Designing a minibinder against a clostridial ECF sigma factor

How does a small protein cover an oily surface while also satisfying the charges scattered around it? That is the problem posed by this site on an RNA polymerase sigma-70 factor of the ECF subfamily from Clostridia, where leucines, valines and aromatic rings lie among arginines, lysines and glutamates.

The target sequence is: MPQEIQESSRSVIERLMEQYGSSLLRMCALYLKDADLAQDAVQETFIRAYRHLDNYRGESSEKTWLTAIAMNVSRDMLRTAWFRHQSRSTDIDVLPEQPADFEFPDNTVLTEVMHLPAKYREVILLRYYEGLKLKEVASALGLSDGRVRSRLNKANELLRDRLKEWYYNEEQ

The starting binder, 75 residues long, is: MEDEEFIKKILEKNGMEKIGKENPGLLGIYLMALFNQLKETKPENKIAFLKVAKEEFPQKSDIFEEELEIEEEEE

In silico complex, binder last:
Amino acid sequence: MPQEIQESSRSVIERLMEQYGSSLLRMCALYLKDADLAQDAVQETFIRAYRHLDNYRGESSEKTWLTAIAMNVSRDMLRTAWFRHQSRSTDIDVLPEQPADFEFPDNTVLTEVMHLPAKYREVILLRYYEGLKLKEVASALGLSDGRVRSRLNKANELLRDRLKEWYYNEEQ
Amino acid sequence: MEDEEFIKKILEKNGMEKIGKENPGLLGIYLMALFNQLKETKPENKIAFLKVAKEEFPQKSDIFEEELEIEEEEE
Repeated sequence: MPQEIQESSRSVIERLMEQYGSSLLRMCALYLKDADLAQDAVQETFIRAYRHLDNYRGESSEKTWLTAIAMNVSRDMLRTAWFRHQSRSTDIDVLPEQPADFEFPDNTVLTEVMHLPAKYREVILLRYYEGLKLKEVASALGLSDGRVRSRLNKANELLRDRLKEWYYNEEQ
Repeated sequence: MEDEEFIKKILEKNGMEKIGKENPGLLGIYLMALFNQLKETKPENKIAFLKVAKEEFPQKSDIFEEELEIEEEEE
């Protein structure tokens, strides 16, 4: 029985990696602005998911559960990178694009999301990119529902200002 | 229904169906950017936008259901 349960747990994680791995990688890359770090974040996400599979009781969807883990892993990694660049902290949010095999699509909206400060970037990605409900975003980030709504309102204001040319082209 | 047809044409003009097939995450960001612009320029159409978006893009319907509840409570 324990061996059969362990093999079932491994099979579940393998399915989740196949099903959600690429989507989580894209979210983590947009948050971390570093494709290699995003791959590390996805790997750590599934390690944590495996360790905590017994604690997952289906109270949220598999996607919501994994997304919360991935965002928390990514937040931890961003905090660690900040410490590594402590004497050069002015450059932590201005990272050069990595010359990697991964190319970001030519997309003005995603580029502007990536330019947002991390606290706004994370709520936009969880709420709009991943589609989590407000309470799920709040739970994942350890914030109140009101704080999540306030951050979303500010993030939308910042994006609206940065996307003015996009809106003008829509009118033409 | 007339307002909903107007919203459908805007979504088609902006290629939301193609975006939804190619990058479902991007779809959510684009739709909410359009919605927030609409709230500023044509607030009378905000409910129609949310209803059409929820119906047309079921992969994001939970967001639009919550946004509908928020906007209808303020009415």

All structures and binding outcomes here are predictions from a scored model of the interface, not measurements. Each candidate is made from the parent sequence, meaning the best design so far, and compared with it. In what follows, residues numbered above 100 belong to the target and the rest to the binder.

What does Asn36Glu do in the binder's third helix? Prediction: binding is about as likely as before, by the model. Asn36 rests against the target's Asn156. Glutamate keeps that contact and adds a hydrogen bond to it and a salt bridge to Arg160, while the binder's Leu34 loses touch with Trp166. The new polar links bring no net gain, and the mutation is dropped.

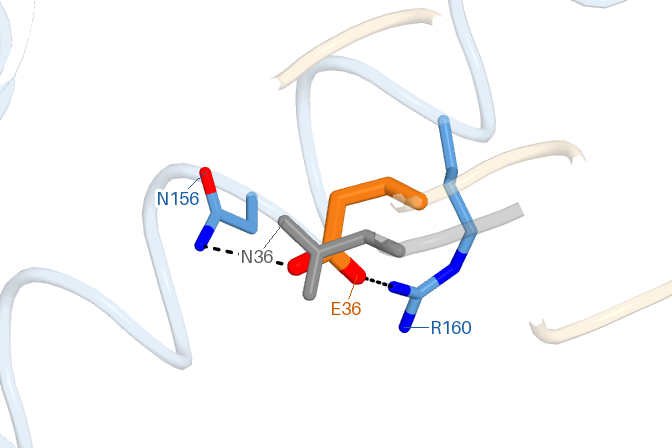
Asn36Glu, with the old side chain in gray, the new one in orange, and the target's Asn156 and Arg160 in blue. Only one of the repeated predictions is pictured each time, with dashes for its possible hydrogen bonds; the description keeps to bonds found in a majority of the models.

How does Ala33Tyr, a turn earlier in the same helix, fare? Prediction: expected affinity hardly changes. Alanine only grazes the target's Leu163 and Trp166, whereas tyrosine presses against both and reaches Val109 and Leu159. However, the binder's Ile29 gives up Val109 and Val113, and Tyr30 gives up Trp166. The ring may simply win its contacts at its neighbors' expense.

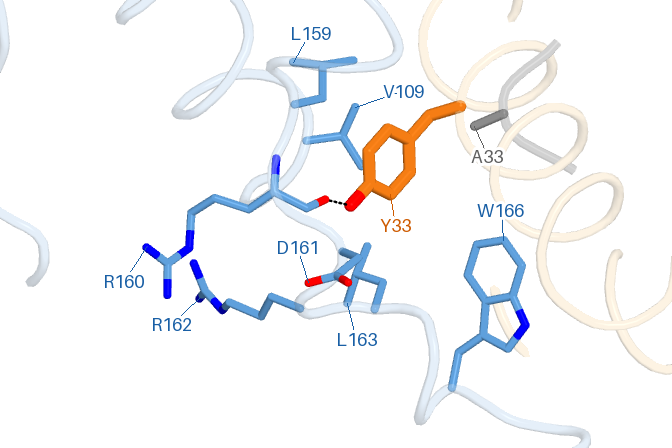
Ala33Tyr among target residues including Val109, Leu159, Leu163 and Trp166.

What about Glu66Pro, in the fifth helix? Prediction: the mutation is expected to reduce affinity. Glu66 forms a salt bridge with the target's Arg127, lies against Lys133 and Leu134, and hydrogen bonds to the Leu134 backbone. Proline retains only a faint contact with Arg127, the binder shifts, and neighboring Glu67 loses its own salt bridge. Proline's tendency to disturb helices may add to the cost.

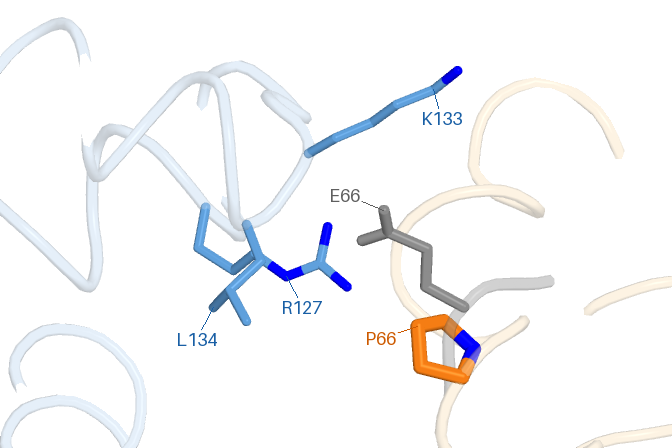
Glu66Pro beside the target's Arg127, Lys133 and Leu134.

Does Asn14Gln, in the first helix, make a difference? Prediction: the candidate is level with the parent sequence by the score. Asparagine only just reaches the target's Trp166 and Glu170. The longer glutamine hydrogen bonds to Glu170, but such a bond may be worth little when water can serve both partners equally well.

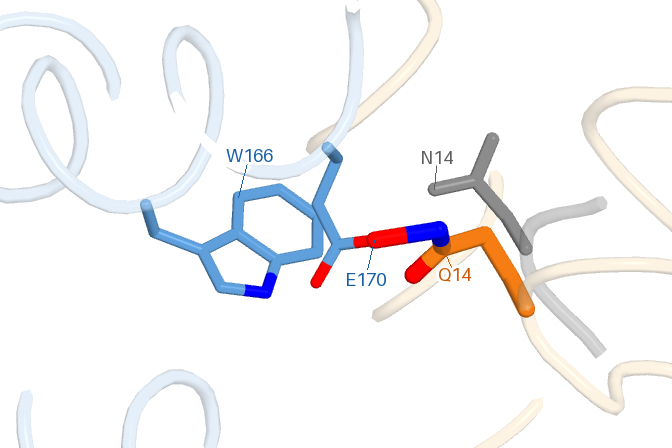
Asn14Gln with the target's Trp166 and Glu170.

What happens when Glu67Gln removes a charge from the fifth helix? Prediction: modelled binding is essentially unchanged. The salt bridge to the target's Arg127 becomes a hydrogen bond to the same residue, suggesting that a neutral polar partner is enough at this position.

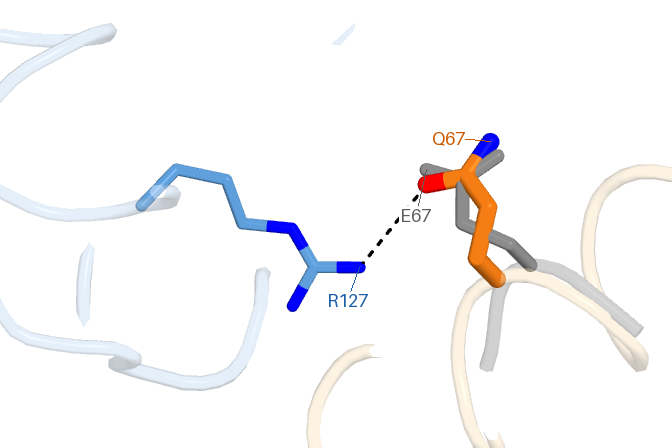
Glu67Gln next to the target's Arg127.

And the same substitution one residue earlier, Glu66Gln? Prediction: this candidate is less likely to bind, by the model. Glutamine hydrogen bonds to the target's Arg127 and still touches Lys133, but the salt bridge and the hold on Leu134 disappear. The binder's Ile29 also loses Val109 and Val113. Since the two side chains are nearly the same size, the carboxylate itself appears to matter here.

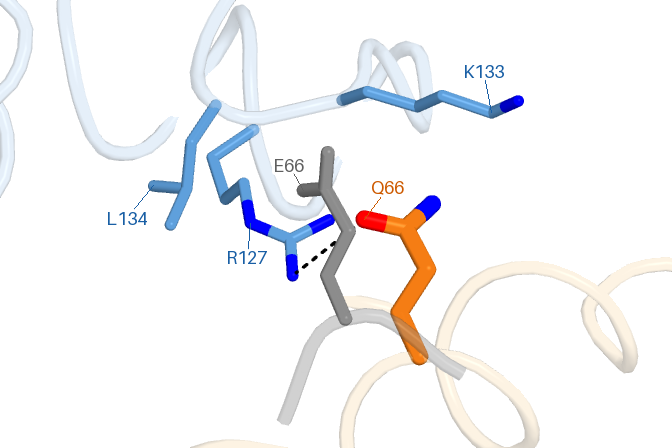
Glu66Gln with the target's Arg127, Lys133 and Leu134.

How does a shorter acid, Glu66Asp, compare? Prediction: it is inferior by the score. Aspartate preserves the salt bridge to the target's Arg127 but lets go of Lys133 and Leu134, and the binder's Glu67 loses its bridge. Proline, glutamine and aspartate all forfeit the Leu134 backbone bond, so the position probably needs both charge and reach. Glu66 stays.

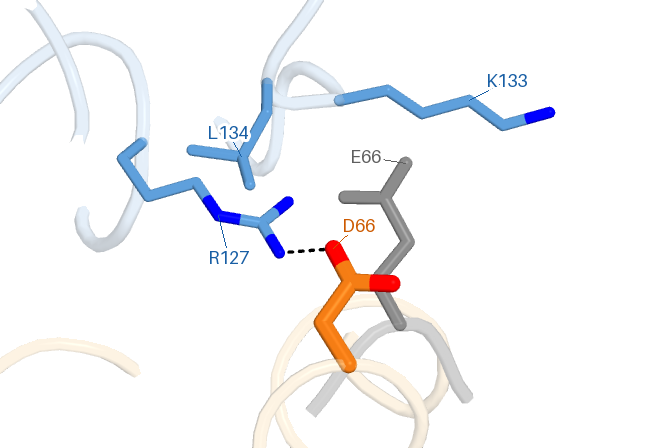
Glu66Asp alongside the target's Arg127, Lys133 and Leu134.

What comes of Ile70Glu, farther along the fifth helix? Prediction: no real change in affinity is expected. Isoleucine merely brushes the target's Leu134. Glutamate forms a salt bridge with Arg149, as Glu67 now does too. The cost of taking water away from these charges may cancel their attraction.

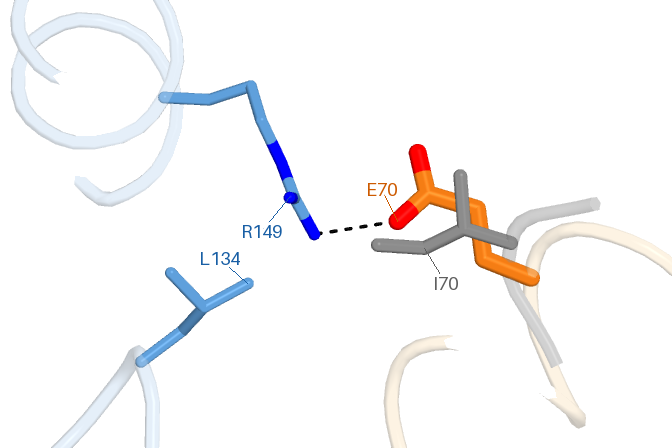
Ile70Glu near the target's Leu134 and Arg149.

What is the effect of Ile29Lys/Met32Asp/Ala33Lys on the third helix? Prediction: binding becomes far less likely, by the model. In the parent sequence, Ile29 nestles among the target's Val109, Val113, Ile124, Tyr128 and Tyr129, Met32 meets Tyr128, and Ala33 lies near Leu163 and Trp166. The candidate cannot be placed reliably on the target. Forcing charges against this hydrophobic surface is the likely cause, though no single mutation can be blamed.

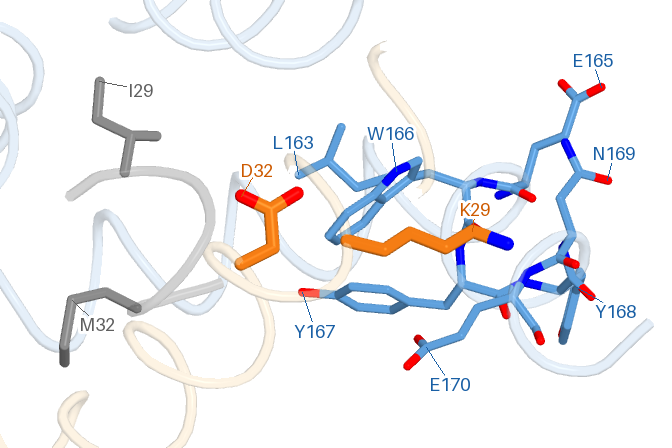
Ile29Lys and Met32Asp laid onto the parent sequence's pose, with target residues including Leu163, Trp166 and Tyr167.

Does shortening a third-helix amide with Gln37Asn matter? Prediction: the two designs are comparable by the score. Glutamine lies against the target's Tyr167, while asparagine touches and hydrogen bonds to Tyr168, and the binder's Ile29 loses Val109. The exchange appears roughly even, and Gln37 remains.

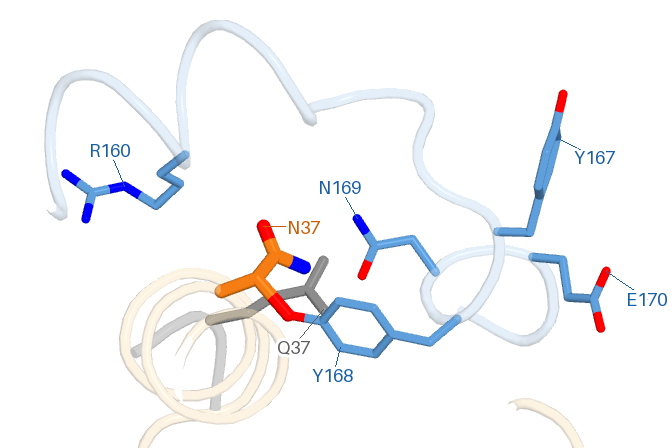
Gln37Asn with target residues including Arg160, Tyr167 and Tyr168.

How does Pro24Leu/Gly25Ile/Lys60Asp fare? Prediction: the combination is expected to reduce affinity sharply. Early in the third helix, Pro24 has no steady target contact and Gly25 skims Tyr128 and Tyr129, while Lys60, in a loop, hydrogen bonds to the Tyr129 backbone. The model finds no convincing arrangement for the candidate. Crowding at position 25, altered helix geometry or loss of the lysine's bond could each contribute.

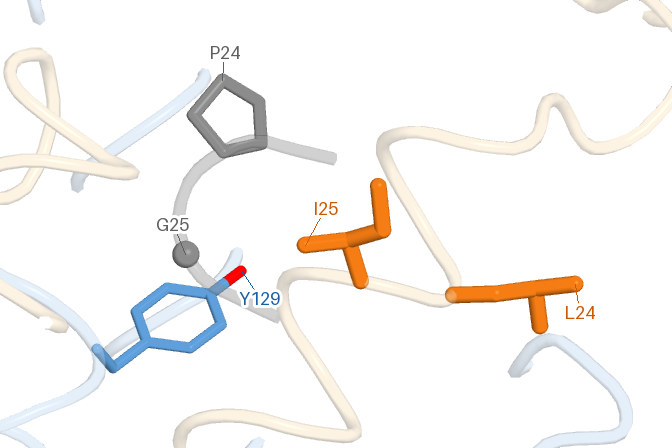
Pro24Leu and Gly25Ile laid onto the parent sequence's pose, near the target's Tyr129.

What does trimming a fifth-helix side chain with Asp62Ala do? Prediction: modelled binding holds steady. Contact with the target's Lys133 fades, and the binder's Leu26 picks up Val109. The aspartate seems dispensable, but removing it offers no advantage.

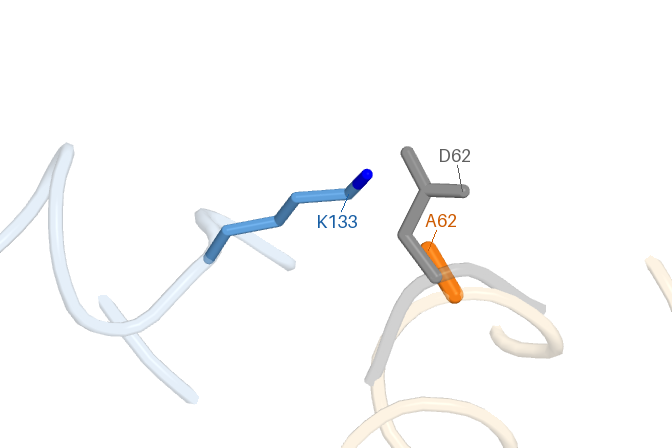
Asp62Ala beside the target's Lys133.

What about Glu40Ala/Glu66Ala/Glu67Met, spanning the third and fifth helices? Prediction: together these mutations are predicted to impair binding. Ala40 scarcely reaches the target's Arg160, Ala66 loses the Leu134 bond, and both salt bridges to Arg127 vanish as Met67 settles against Tyr128. The binder's Met32 gains contacts while Ile29 sheds some. The result fits the other losses at position 66 without isolating that mutation, and the starting design remains the parent sequence.

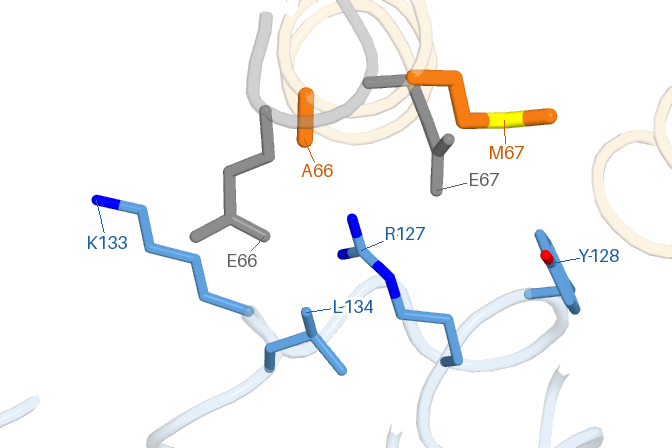
Glu66Ala and Glu67Met with the target's Arg127, Tyr128, Lys133 and Leu134.

What happens with Glu67Asp alone? Prediction: the mutation is expected to enhance affinity. The shorter acid keeps the salt bridge to the target's Arg127, and the differences appear elsewhere. The binder's Met32 gains Ile124 and Leu159, and Ile10 gains Tyr168, while Ile29 loses Ile124 and Tyr30 loses Trp166. A shorter link may let the helices seat differently, though the local contact does not explain the gain. Asp67 is carried forward.

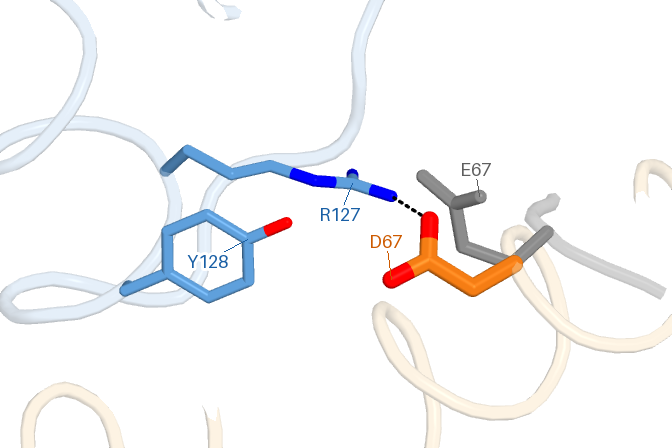
Glu67Asp beside the target's Arg127 and Tyr128.

How does Leu34Phe, in the third helix, compare with this new parent sequence? Prediction: it is superior by the score. Phenylalanine touches the same target residues as leucine, Trp166 and Tyr168, and its flat ring may fit those aromatic neighbors more closely. The binder's first helix also gains contacts, Lys13 with Gln172 and Asn14 with Asn169. Phe34 joins the parent sequence.

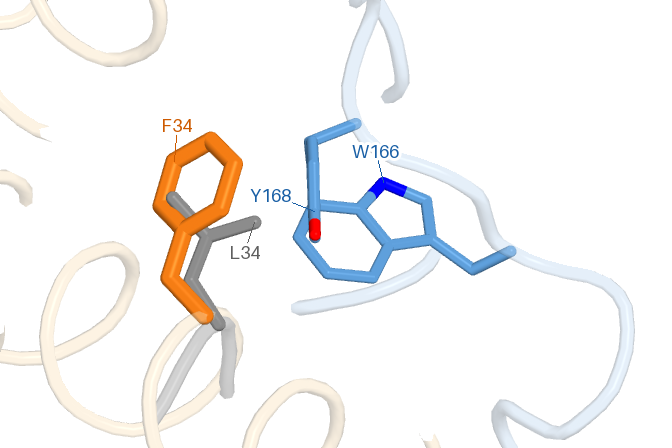
Leu34Phe with the target's Trp166 and Tyr168.

What does Asn14His/Tyr30Met/Asn36Trp do across the first and third helices? Prediction: the candidate is more likely to bind, by the model. Where Asn36 meets the target's Asn156 and Arg160, tryptophan spreads across Ile124, Leu152, Ala155, Asn156 and Leu159. His14 trades contacts with Tyr168 and Asn169 for hydrogen bonds to the side chain and backbone of Glu170. Met30 keeps Val109 but gives up Trp166 and a bond to the Asp106 backbone.

Elsewhere, the binder's Phe34 and Gln37 gain contacts, while Ile10, Lys13 and Asn23 lose some. Burial of the large tryptophan ring is a plausible source of the gain, but its share cannot be separated from the others. All three mutations are kept.

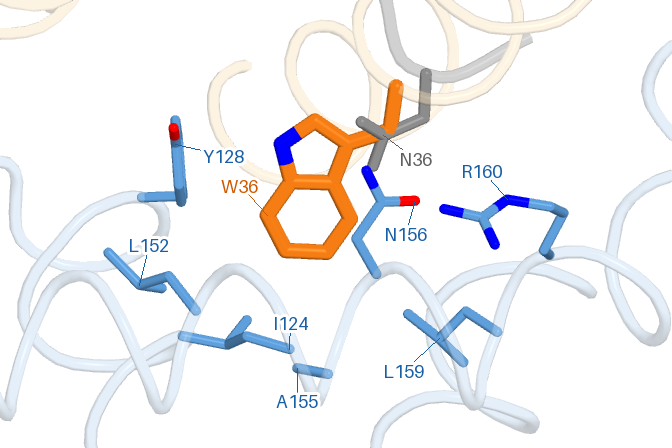
Asn36Trp among target residues including Ile124, Leu152, Ala155, Asn156 and Leu159.

What is the effect of Pro24Met, early in the third helix? Prediction: it is expected to reduce affinity greatly. Proline makes only glancing contact with the target's Tyr129, yet with methionine the model no longer settles on a trustworthy complex. Contacts do not explain this. Proline may help shape the start of the helix, which would also fit the earlier combination containing Pro24Leu. The mutation is discarded.

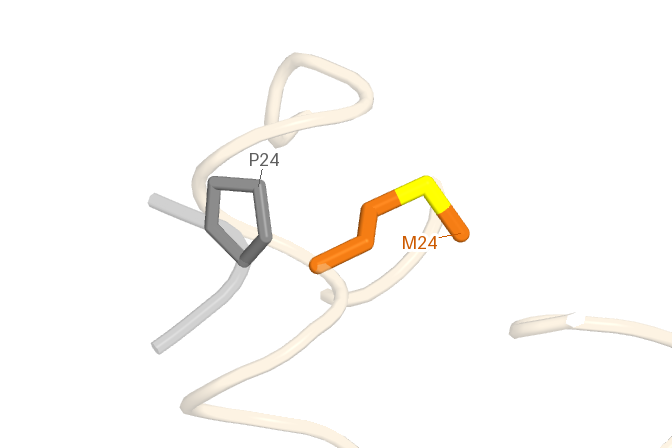
Pro24Met laid onto the parent sequence's pose, with no target residue close enough to be drawn.

The best design overall carries Asn14His/Tyr30Met/Leu34Phe/Asn36Trp/Glu67Asp. Its interface is confidently modelled, and it is predicted to be far more likely to bind than the starting design.

Its sequence is: MEDEEFIKKILEKHGMEKIGKENPGLLGIMLMAFFWQLKETKPENKIAFLKVAKEEFPQKSDIFEEDLEIEEEEE

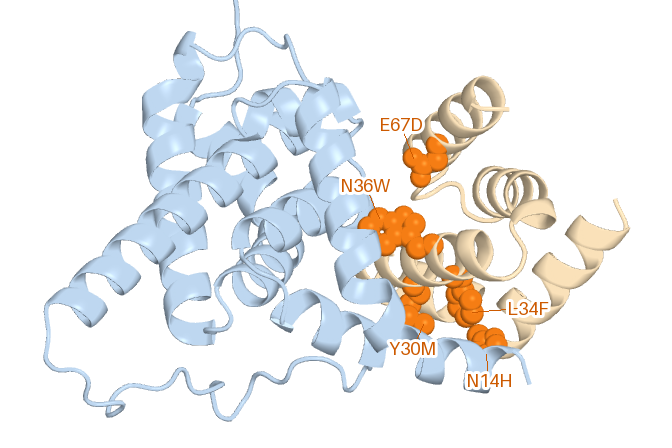
The final complex, with the target in pale blue, the binder in pale orange, and side chains that differ from the start as orange spheres.

For this target, the predictions favor a binder whose third helix presents a broad hydrophobic face. Leu26, Ile29, Met30, Met32 and Ala33 cover the target's surface around Val109, Leu110, Ile124 and Tyr128. An aromatic ring at position 34 suits the Trp166 region, and Trp36, supported only in combination with His14 and Met30, extends the face toward Leu152 and Leu159. On the fifth helix, they favor glutamate specifically at position 66, linking the target's Arg127 and the Leu134 backbone, with the shorter aspartate at 67.

The predictions argue against charging positions 29, 32 and 33 together, replacing Glu66, or replacing Pro24 despite its scant contact. Gly25 and Lys60 deserve caution, although neither is tested alone. Extra hydrogen bonds and salt bridges at positions 14, 36, 37 or 70 bring little predicted benefit by themselves.